Target, a DNA-binding transcriptional ArsR family regulator from Paenibacillaceae: MDNSDCRPRSSNLMQITREQAKLLESALRIKILNTLSEESRTSKQVADLLNKTPGNIHYHIQKLYDGGLLELVKTHAVGGVTEKYYRAKSTTFKQPDLPQFLFTRDTPMFDISTRLLLSEDQLEQFKHDFIALINKWEAMNTDTNGLEYGVSFQMGRVMDEDPGH

Starting nanobody, numbered sequentially along the chain: QVQLQESGGGLVQAGGSLRLSCAASGSTSSISAMDWDRQAPGKQRELVATILNDGSTNYADSVKGRFTISRDNAKNTVYLQMNSLKPEDTAVYYCNAWNAIGIALFVRYWGQGTQVTVSS

Backbone model:
């Protein structure tokens, strides 16, 4: 493949508008952006990497491009067909607010709650382990039509019921 | 881990000025952006201002031209200069720090908040 991408690799954080943030309300579009964060690719190449149809991926890439989150890096004419190579404008996109999920139910599927006694080092390790778990599942391709789930996690120091003991 | 300590809140007359400070400590090299949010009683939390590591800034329309966010990297401190204060600016102001992990995956750290009260 031609290495015509001369721009330095971006580790940039790009601040996006509220309208652009709506494009990130799709797990599939987030996966597409991840495949385009370091290298430019065609819609077909992205579809192959994600095990999706080219038409489905082309639709989403067009939405991302029209919305200003992708750049067109180069074009290549092959047999009367123009191949378009896209890349994400940044490796990370900062939304104005935290994501708000619209769930299909008024109640969650399940809740988890507990109390942990942690040192400062153990708290850092716990956070690291949680992020690693999320990254593992975000990188995983589904072999079937998966459903989209929203997950949020909050942790904070809780009031001590028995101070001094 | 990142800890945030806000300061600089207080009571001020309308038309006056205040400068809020947010000192960050801990794993500060992982911070990608810092925000000021505010929440008035009975109202939703509102993003006021953002500063990114590259120095770029963004403001809510309600504060543009009156508020300025800035950063002192040597002190790991972010400031909010609030000029021409109005009673509707009365709120608890929160500092947030963001660590960007992936395309849309973030860790957000919260400060405890500092009260700003603007009297007429």
């Amino acid at each position: 493949m031609d290495n015509s991408d001369c721009r330095p690799r971006s580790s940039n954080l790009m601040q996006i508008t509220r309208e652009q943030a709506k494009l990130l309300e799709s797990a599939l579009r987030i996966k597409i952006l991840n495949t385009l964060s370091e290298e430019s690719r065609t819609s077909k190449q992205v579809a192959d990497l994600l095990n999706k149809t080219p038409g489905n991926i082309h639709y989403h890439i067009q939405k991302l491009y029209d919305g200003g989150l992708l750049e067109l890096v180069k074009t290549h004419a092959v047999g009367g067909v123009t191949e378009k190579y896209y890349r994400a404008k940044s490796t990370t996109f900062k939304q104005p607010d935290l994501p708000q999920f619209l769930f299909t139910r008024d109640t969650p599927m399940f809740d988890i709650s507990t109390r942990l006694l942690l040192s400062e080092d153990q708290l850092e390790q716990f956070k690291h382990d949680f992020i690693a778990l999320i990254n593992k599942w975000e990188a995983m391709n589904t072999d079937t039509n998966g459903l989209e789930y929203g997950v949020s996690f909050q942790m904070g120091r809780v009031m001590d019921e028995d101070p001094g003991h | 881990q990142v800890q945030l300590q806000e300061s600089g809140g207080g009571l001020v007359q309308a038309g006056g000025s205040l400068r809020l400070s947010c000192a960050a400590s801990g794993s500060t090299s992982s911070i990608s952006a810092m925000d000021w949010d505010r929440q008035a009683p009975g109202k939703q939390r509102e993003l006021v201002a953002t500063i990114l590591n590259d120095g770029s800034t963004n403001y809510a329309d309600s504060v543009k031209g009156r508020f300025t966010i800035s950063r002192d990297n040597a002190k790991n401190t972010v400031y909010l200069q609030m000029n021409s204060l109005k009673p509707e600016d009365t709120a608890v102001y929160y500092c947030n720090a963001w660590n960007a992990i992936g395309i849309a995956l973030f860790v957000r750290y919260w400060g405890q908040g500092t009260q700003v009260t603007v009297s007429s």

Every structure and outcome here comes from computation, with no laboratory measurement behind it.

## Mutant 1: positions 103 and 105

With I to Q at position 103 and L to K at position 105, both in the binder's CDR3, computed binding goes down. In the parent sequence, I103 lies against target I30, L33, N34 and F93, and L105 against target I134. The mutant cannot be placed reliably on the target. Polar side chains probably suit these largely hydrophobic surfaces poorly, though neither change is tested alone.

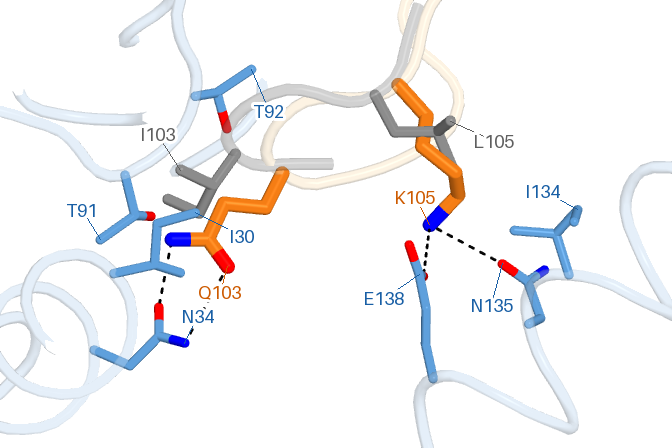
Binder I to Q at 103 and L to K at 105 (old side chains gray, new orange), with target residues including I30, N34 and I134 (blue). Only one of the repeated predictions is pictured each time, with dashes for its possible hydrogen bonds; the description keeps to bonds found in a majority of the models.

## Mutant 2: position 102

G to A at position 102 in CDR3 is predicted to be harmless. The glycine backbone hydrogen-bonds to target T92, whereas alanine only grazes T92 and E138, and binder F106 also loses T92. That hydrogen bond appears dispensable, but nothing is gained and the parent sequence stays.

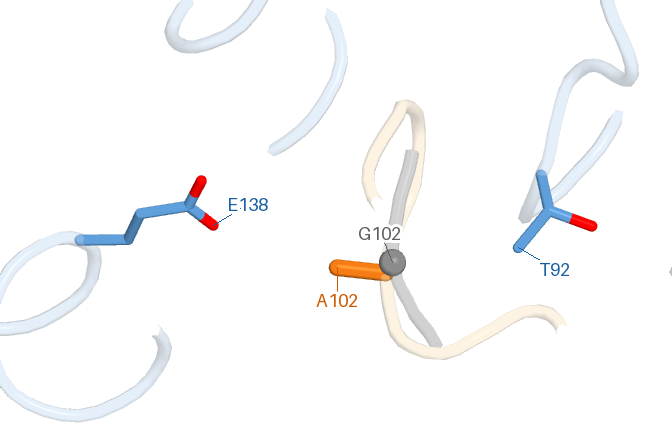
Binder G to A at 102, with target T92 and E138.

## Mutant 3: positions 103 and 106

Changing I to T at position 103 and F to G at position 106 gives a poorer predicted binder. Threonine is smaller and more polar than I103, and glycine removes the CDR3 ring that rests on target L13, T92, F93 and K94. No dependable binding arrangement emerges, plausibly because hydrophobic packing is lost at one or both positions.

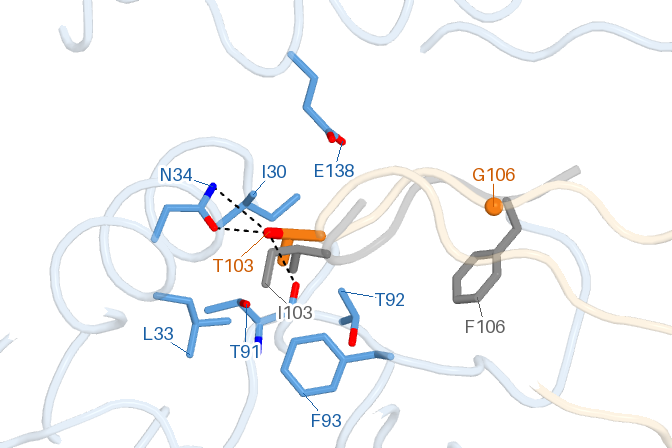
Binder I to T at 103 and F to G at 106, with target I30, L33, T92 and F93.

## Mutant 4: position 27

S to N at position 27 in CDR1 leaves computed binding about level. Serine just brushes target E124, and asparagine finds no lasting partner, while binder Q1 gains packing against E124. The position seems peripheral, and the change is not kept.

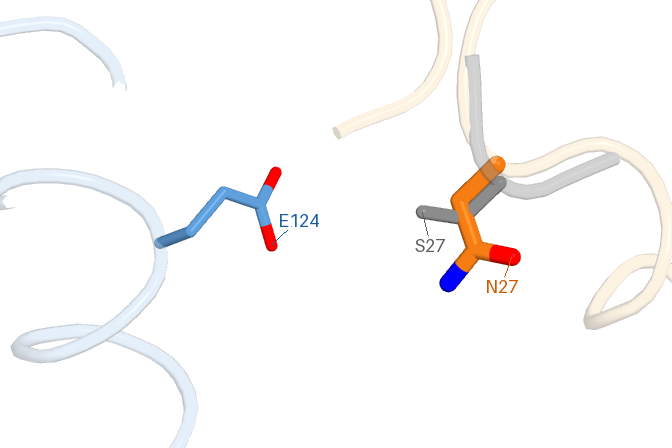
Binder S to N at 27, with target E124.

## Mutant 5: position 103

I to L at position 103 is predicted to be harmless. Leucine retains packing with target L33, N34 and F93 and the backbone hydrogen bond to F93. It gives up target I30, and binder G102 loses its bond to target T92. A similarly sized aliphatic side chain apparently serves about as well, and the parent sequence keeps isoleucine.

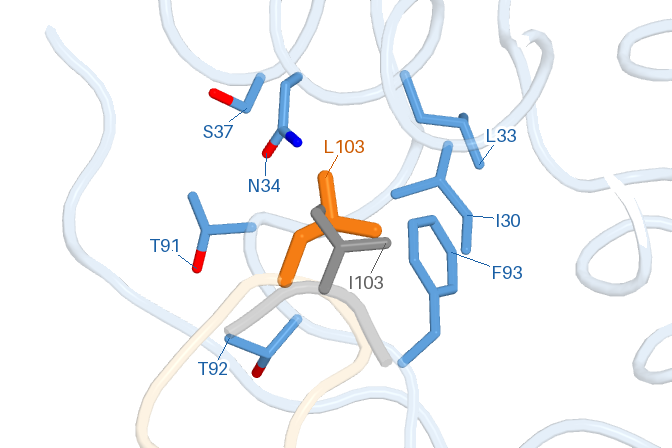
Binder I to L at 103, with target I30, L33, N34 and F93.

## Mutant 6: positions 32 and 103

The mutant carrying S to G at position 32 and I to Y at position 103 is a poorer predicted binder. Its placement on the target is uncertain. In the parent sequence, S32 of CDR1 only skims target L13, while I103 is well packed. Tyrosine's bulk is therefore the likelier cause, although a more flexible CDR1 could contribute.

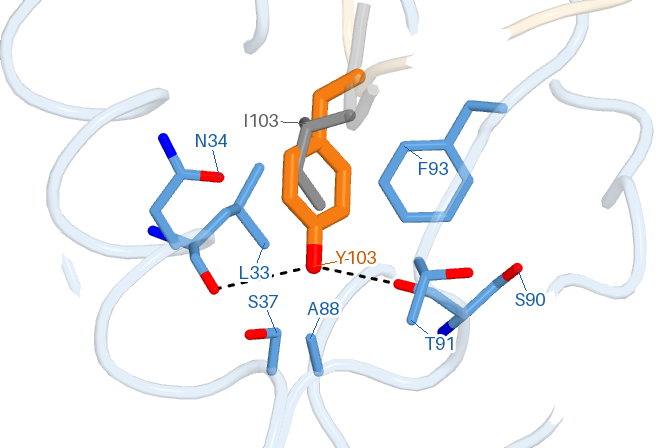
Binder I to Y at 103, with target L33, N34, S37 and F93.

## Mutant 7: position 103

Computed binding goes down with I to W at position 103. No reliable complex is predicted, so tryptophan's contacts are unknown. This single change suggests that hydrophobicity is not enough: the space beside target L33, N34 and F93 accepts isoleucine or leucine but seems too tight for a large ring.

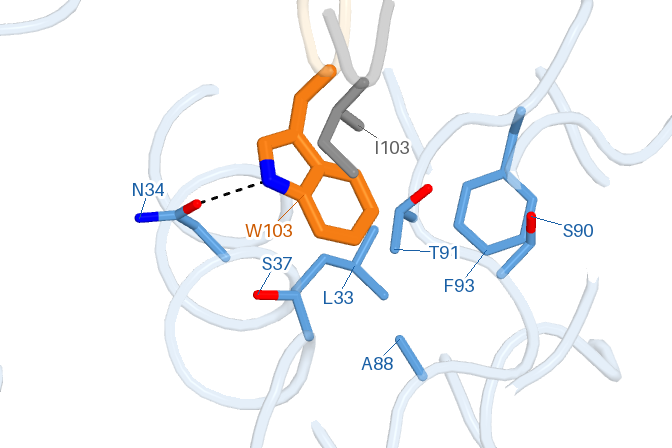
Binder I to W at 103, with target L33, N34, S37 and F93.

## Mutant 8: position 56

S to D at position 56 in CDR2 makes a better predicted binder. Serine has no stable partner, whereas aspartate hydrogen-bonds to target Q15, whose amide can donate to a carboxylate. Binder L52 also settles against Q15. These gains apparently outweigh the loss of binder T50's packing on target K94 and of the backbone bonds from binder G102 and I103 to target T92 and F93. This mutant becomes the parent sequence.

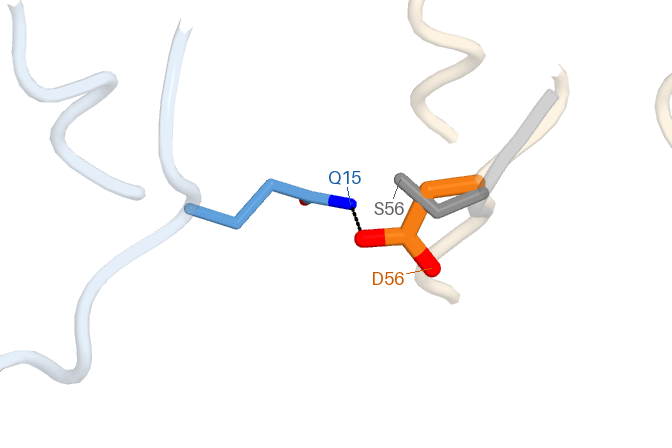
Binder S to D at 56, with target Q15.

## Mutant 9: position 106

F to N at position 106 has little effect on computed binding. In the new parent sequence, F106 no longer holds a consistent contact. Asparagine hydrogen-bonds to the backbone of target F93 and Q95, and binder T50, W98 and A104 gain contacts, but binder A100 and I103 lose packing on target T92 and T91. The gains and losses may cancel, and F106 stays.

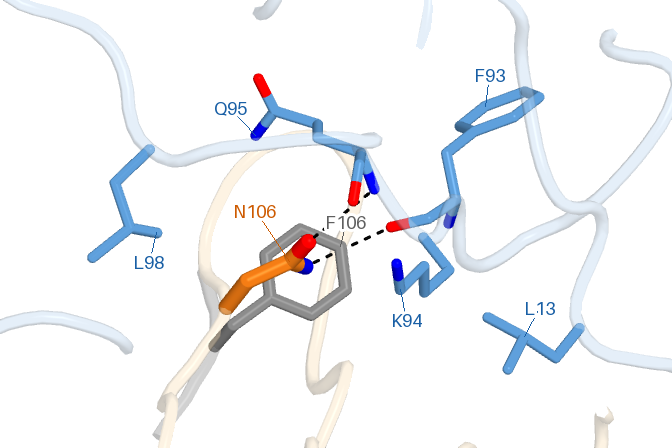
Binder F to N at 106, with target F93, K94 and Q95.

## Mutant 10: position 100

A to G at position 100 in CDR3 is predicted to be neutral. Without the methyl group, packing against target T92 fades to a light touch. Binder I103 regains its backbone bond with target F93, while binder D56 loses its bond to target Q15. The exchange looks even and is not carried forward.

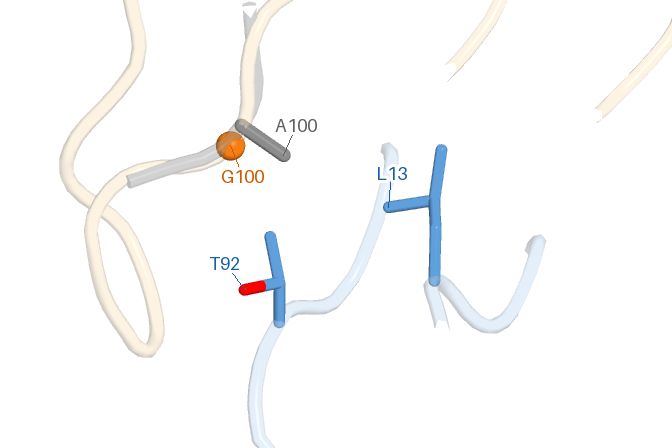
Binder A to G at 100, with target L13 and T92.

## Mutant 11: positions 27 and 35

Together, S to I at position 27 and D to T at position 35 send computed binding sharply down. The mutant has no trustworthy placement. Of these CDR1 residues, S27 hardly reaches target E124, whereas D35 forms a salt bridge with target K94 that uncharged threonine cannot make. Losing that charge pair is the likelier explanation, but isoleucine's part is not tested separately.

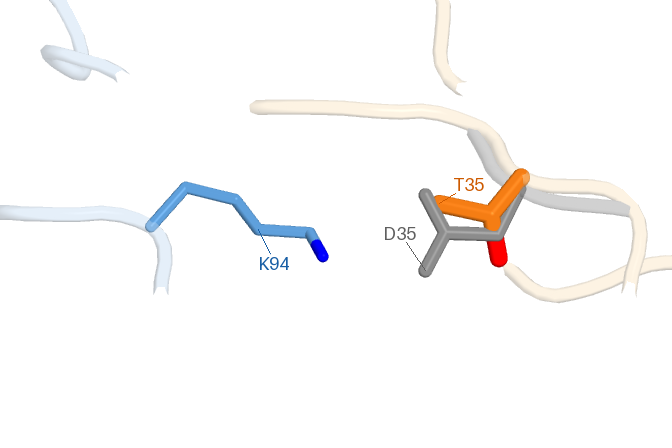
Binder D to T at 35, overlaid on the parent's pose, with target K94.

## Mutant 12: position 32

Computed binding holds steady with S to D at position 32. Both side chains make only glancing contact with target L13, which offers a carboxylate no polar partner. The parent sequence keeps serine.

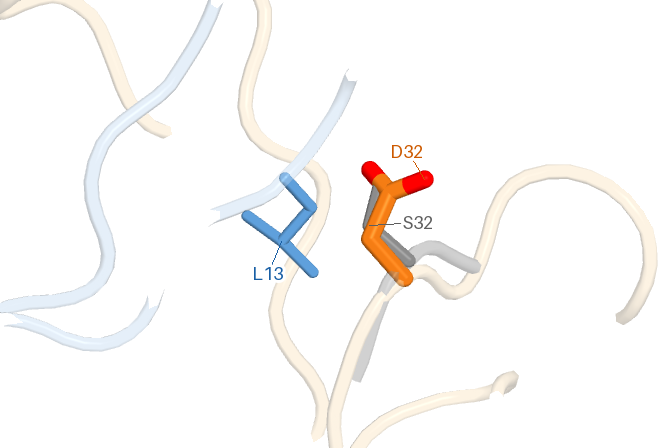
Binder S to D at 32, with target L13.

## Mutant 13: position 108

R to P at position 108 in CDR3 is predicted to be very harmful. Arginine lies against target L98, and with proline no convincing complex forms. Beyond removing that long side chain, proline restricts the backbone and lacks an amide hydrogen, so it may distort the loop that supplies much of the interface.

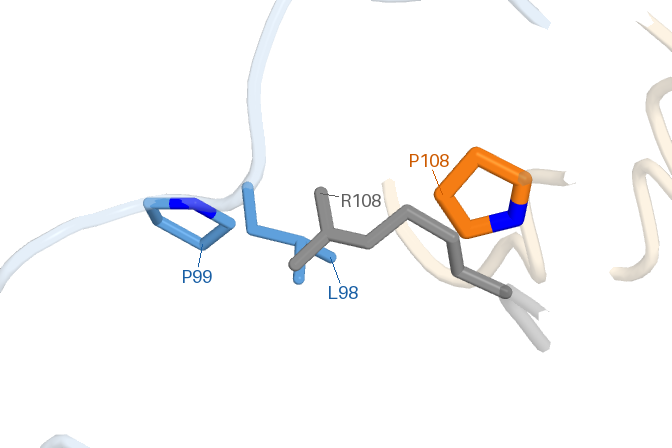
Binder R to P at 108, with target L98 and P99.

## Mutant 14: positions 102 and 106

With G to R at position 102 and F to Y at position 106, computed binding goes up sharply. Where glycine only grazes target T91 and T92, the long arginine reaches a target helix, hydrogen-bonding to N135 and resting against E138, whose negative charge should suit it. Tyrosine packs against target P99, a common pairing of aromatic ring and proline, where phenylalanine had no regular partner.

Binder W98 also gains target P99, binder S32 packs against target L13, and binder I103 trades contact with target I30 for a backbone hydrogen bond to N34. Neither change can be credited alone, and both join D56 in the parent sequence.

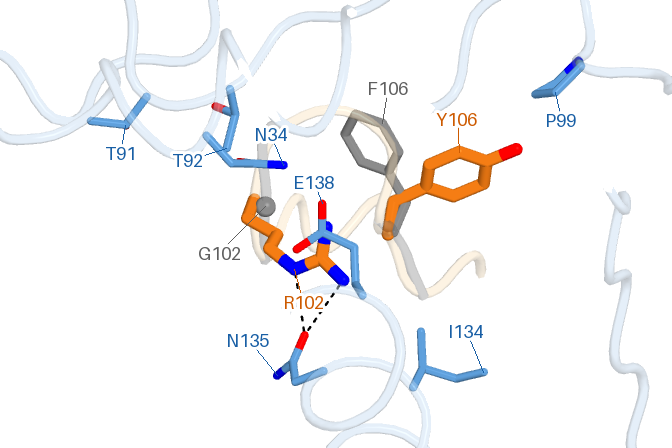
Binder G to R at 102 and F to Y at 106, with target P99, N135 and E138.

## Mutant 15: positions 56 and 104

Combining D to L at position 56 with A to Y at position 104 yields a poorer predicted binder. In CDR3, tyrosine extends alanine's contact with target I30 to L24 and Q95, and binder R108 regains target L98. Leucine, however, cannot keep the hydrogen bond to target Q15, and binder T57 loses its backbone bond there too. Binder W98 also loses target P99, and binder I103 its backbone bond with target T91. The cost could come from releasing Q15, from tyrosine shifting CDR3, or from both, and neither change is kept.

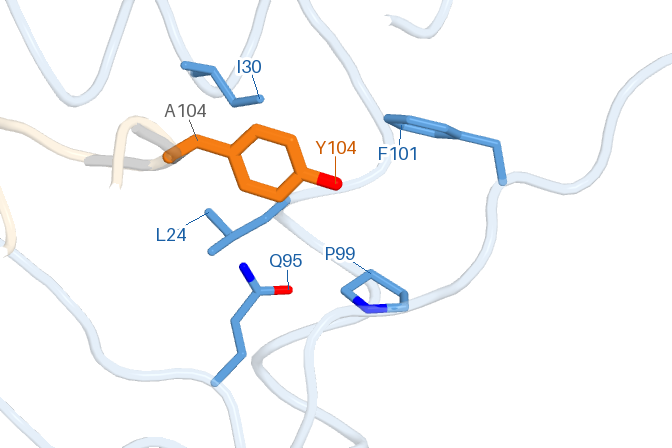
Binder A to Y at 104, with target L24, I30 and Q95.

## Final design and target preferences

The best design is mutant 14, carrying D56, R102 and Y106: QVQLQESGGGLVQAGGSLRLSCAASGSTSSISAMDWDRQAPGKQRELVATILNDGDTNYADSVKGRFTISRDNAKNTVYLQMNSLKPEDTAVYYCNAWNAIRIALYVRYWGQGTQVTVSS

It is a far better predicted binder than the starting nanobody, with moderate confidence in the modelled interface.

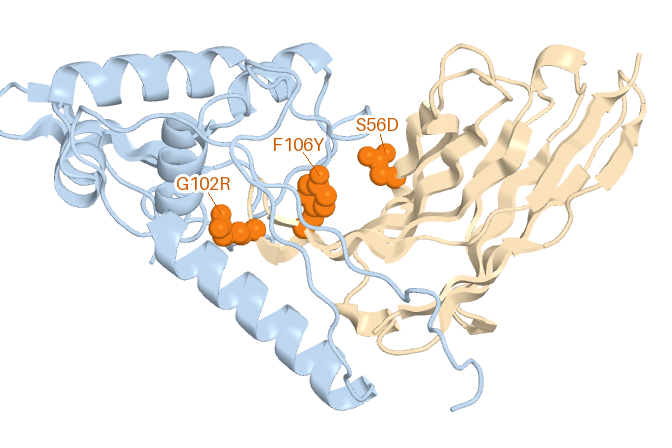
The final complex, with the target pale blue, the binder pale orange and side chains that differ from the start as orange spheres.

The predictions favor an interface carried mainly by the binder's CDR3. Position 103 needs a medium aliphatic side chain, isoleucine or leucine, against target L33 and F93, while hydrophobic I101 and L105 cover target I131 and I134. Arginine at 102 and tyrosine at 106 are favored as a pair, the first reaching target N135 and E138 and the second P99. Outside CDR3, the predictions favor aspartate at 56 to bond with target Q15 and, less certainly, aspartate at 35 to pair with target K94.

They argue against tryptophan at 103 and proline at 108. Paired changes also caution against tyrosine or polar residues at 103 and against removing either aspartate. The single changes tried at binder positions 27, 32 and 100 are tolerated but bring no predicted gain.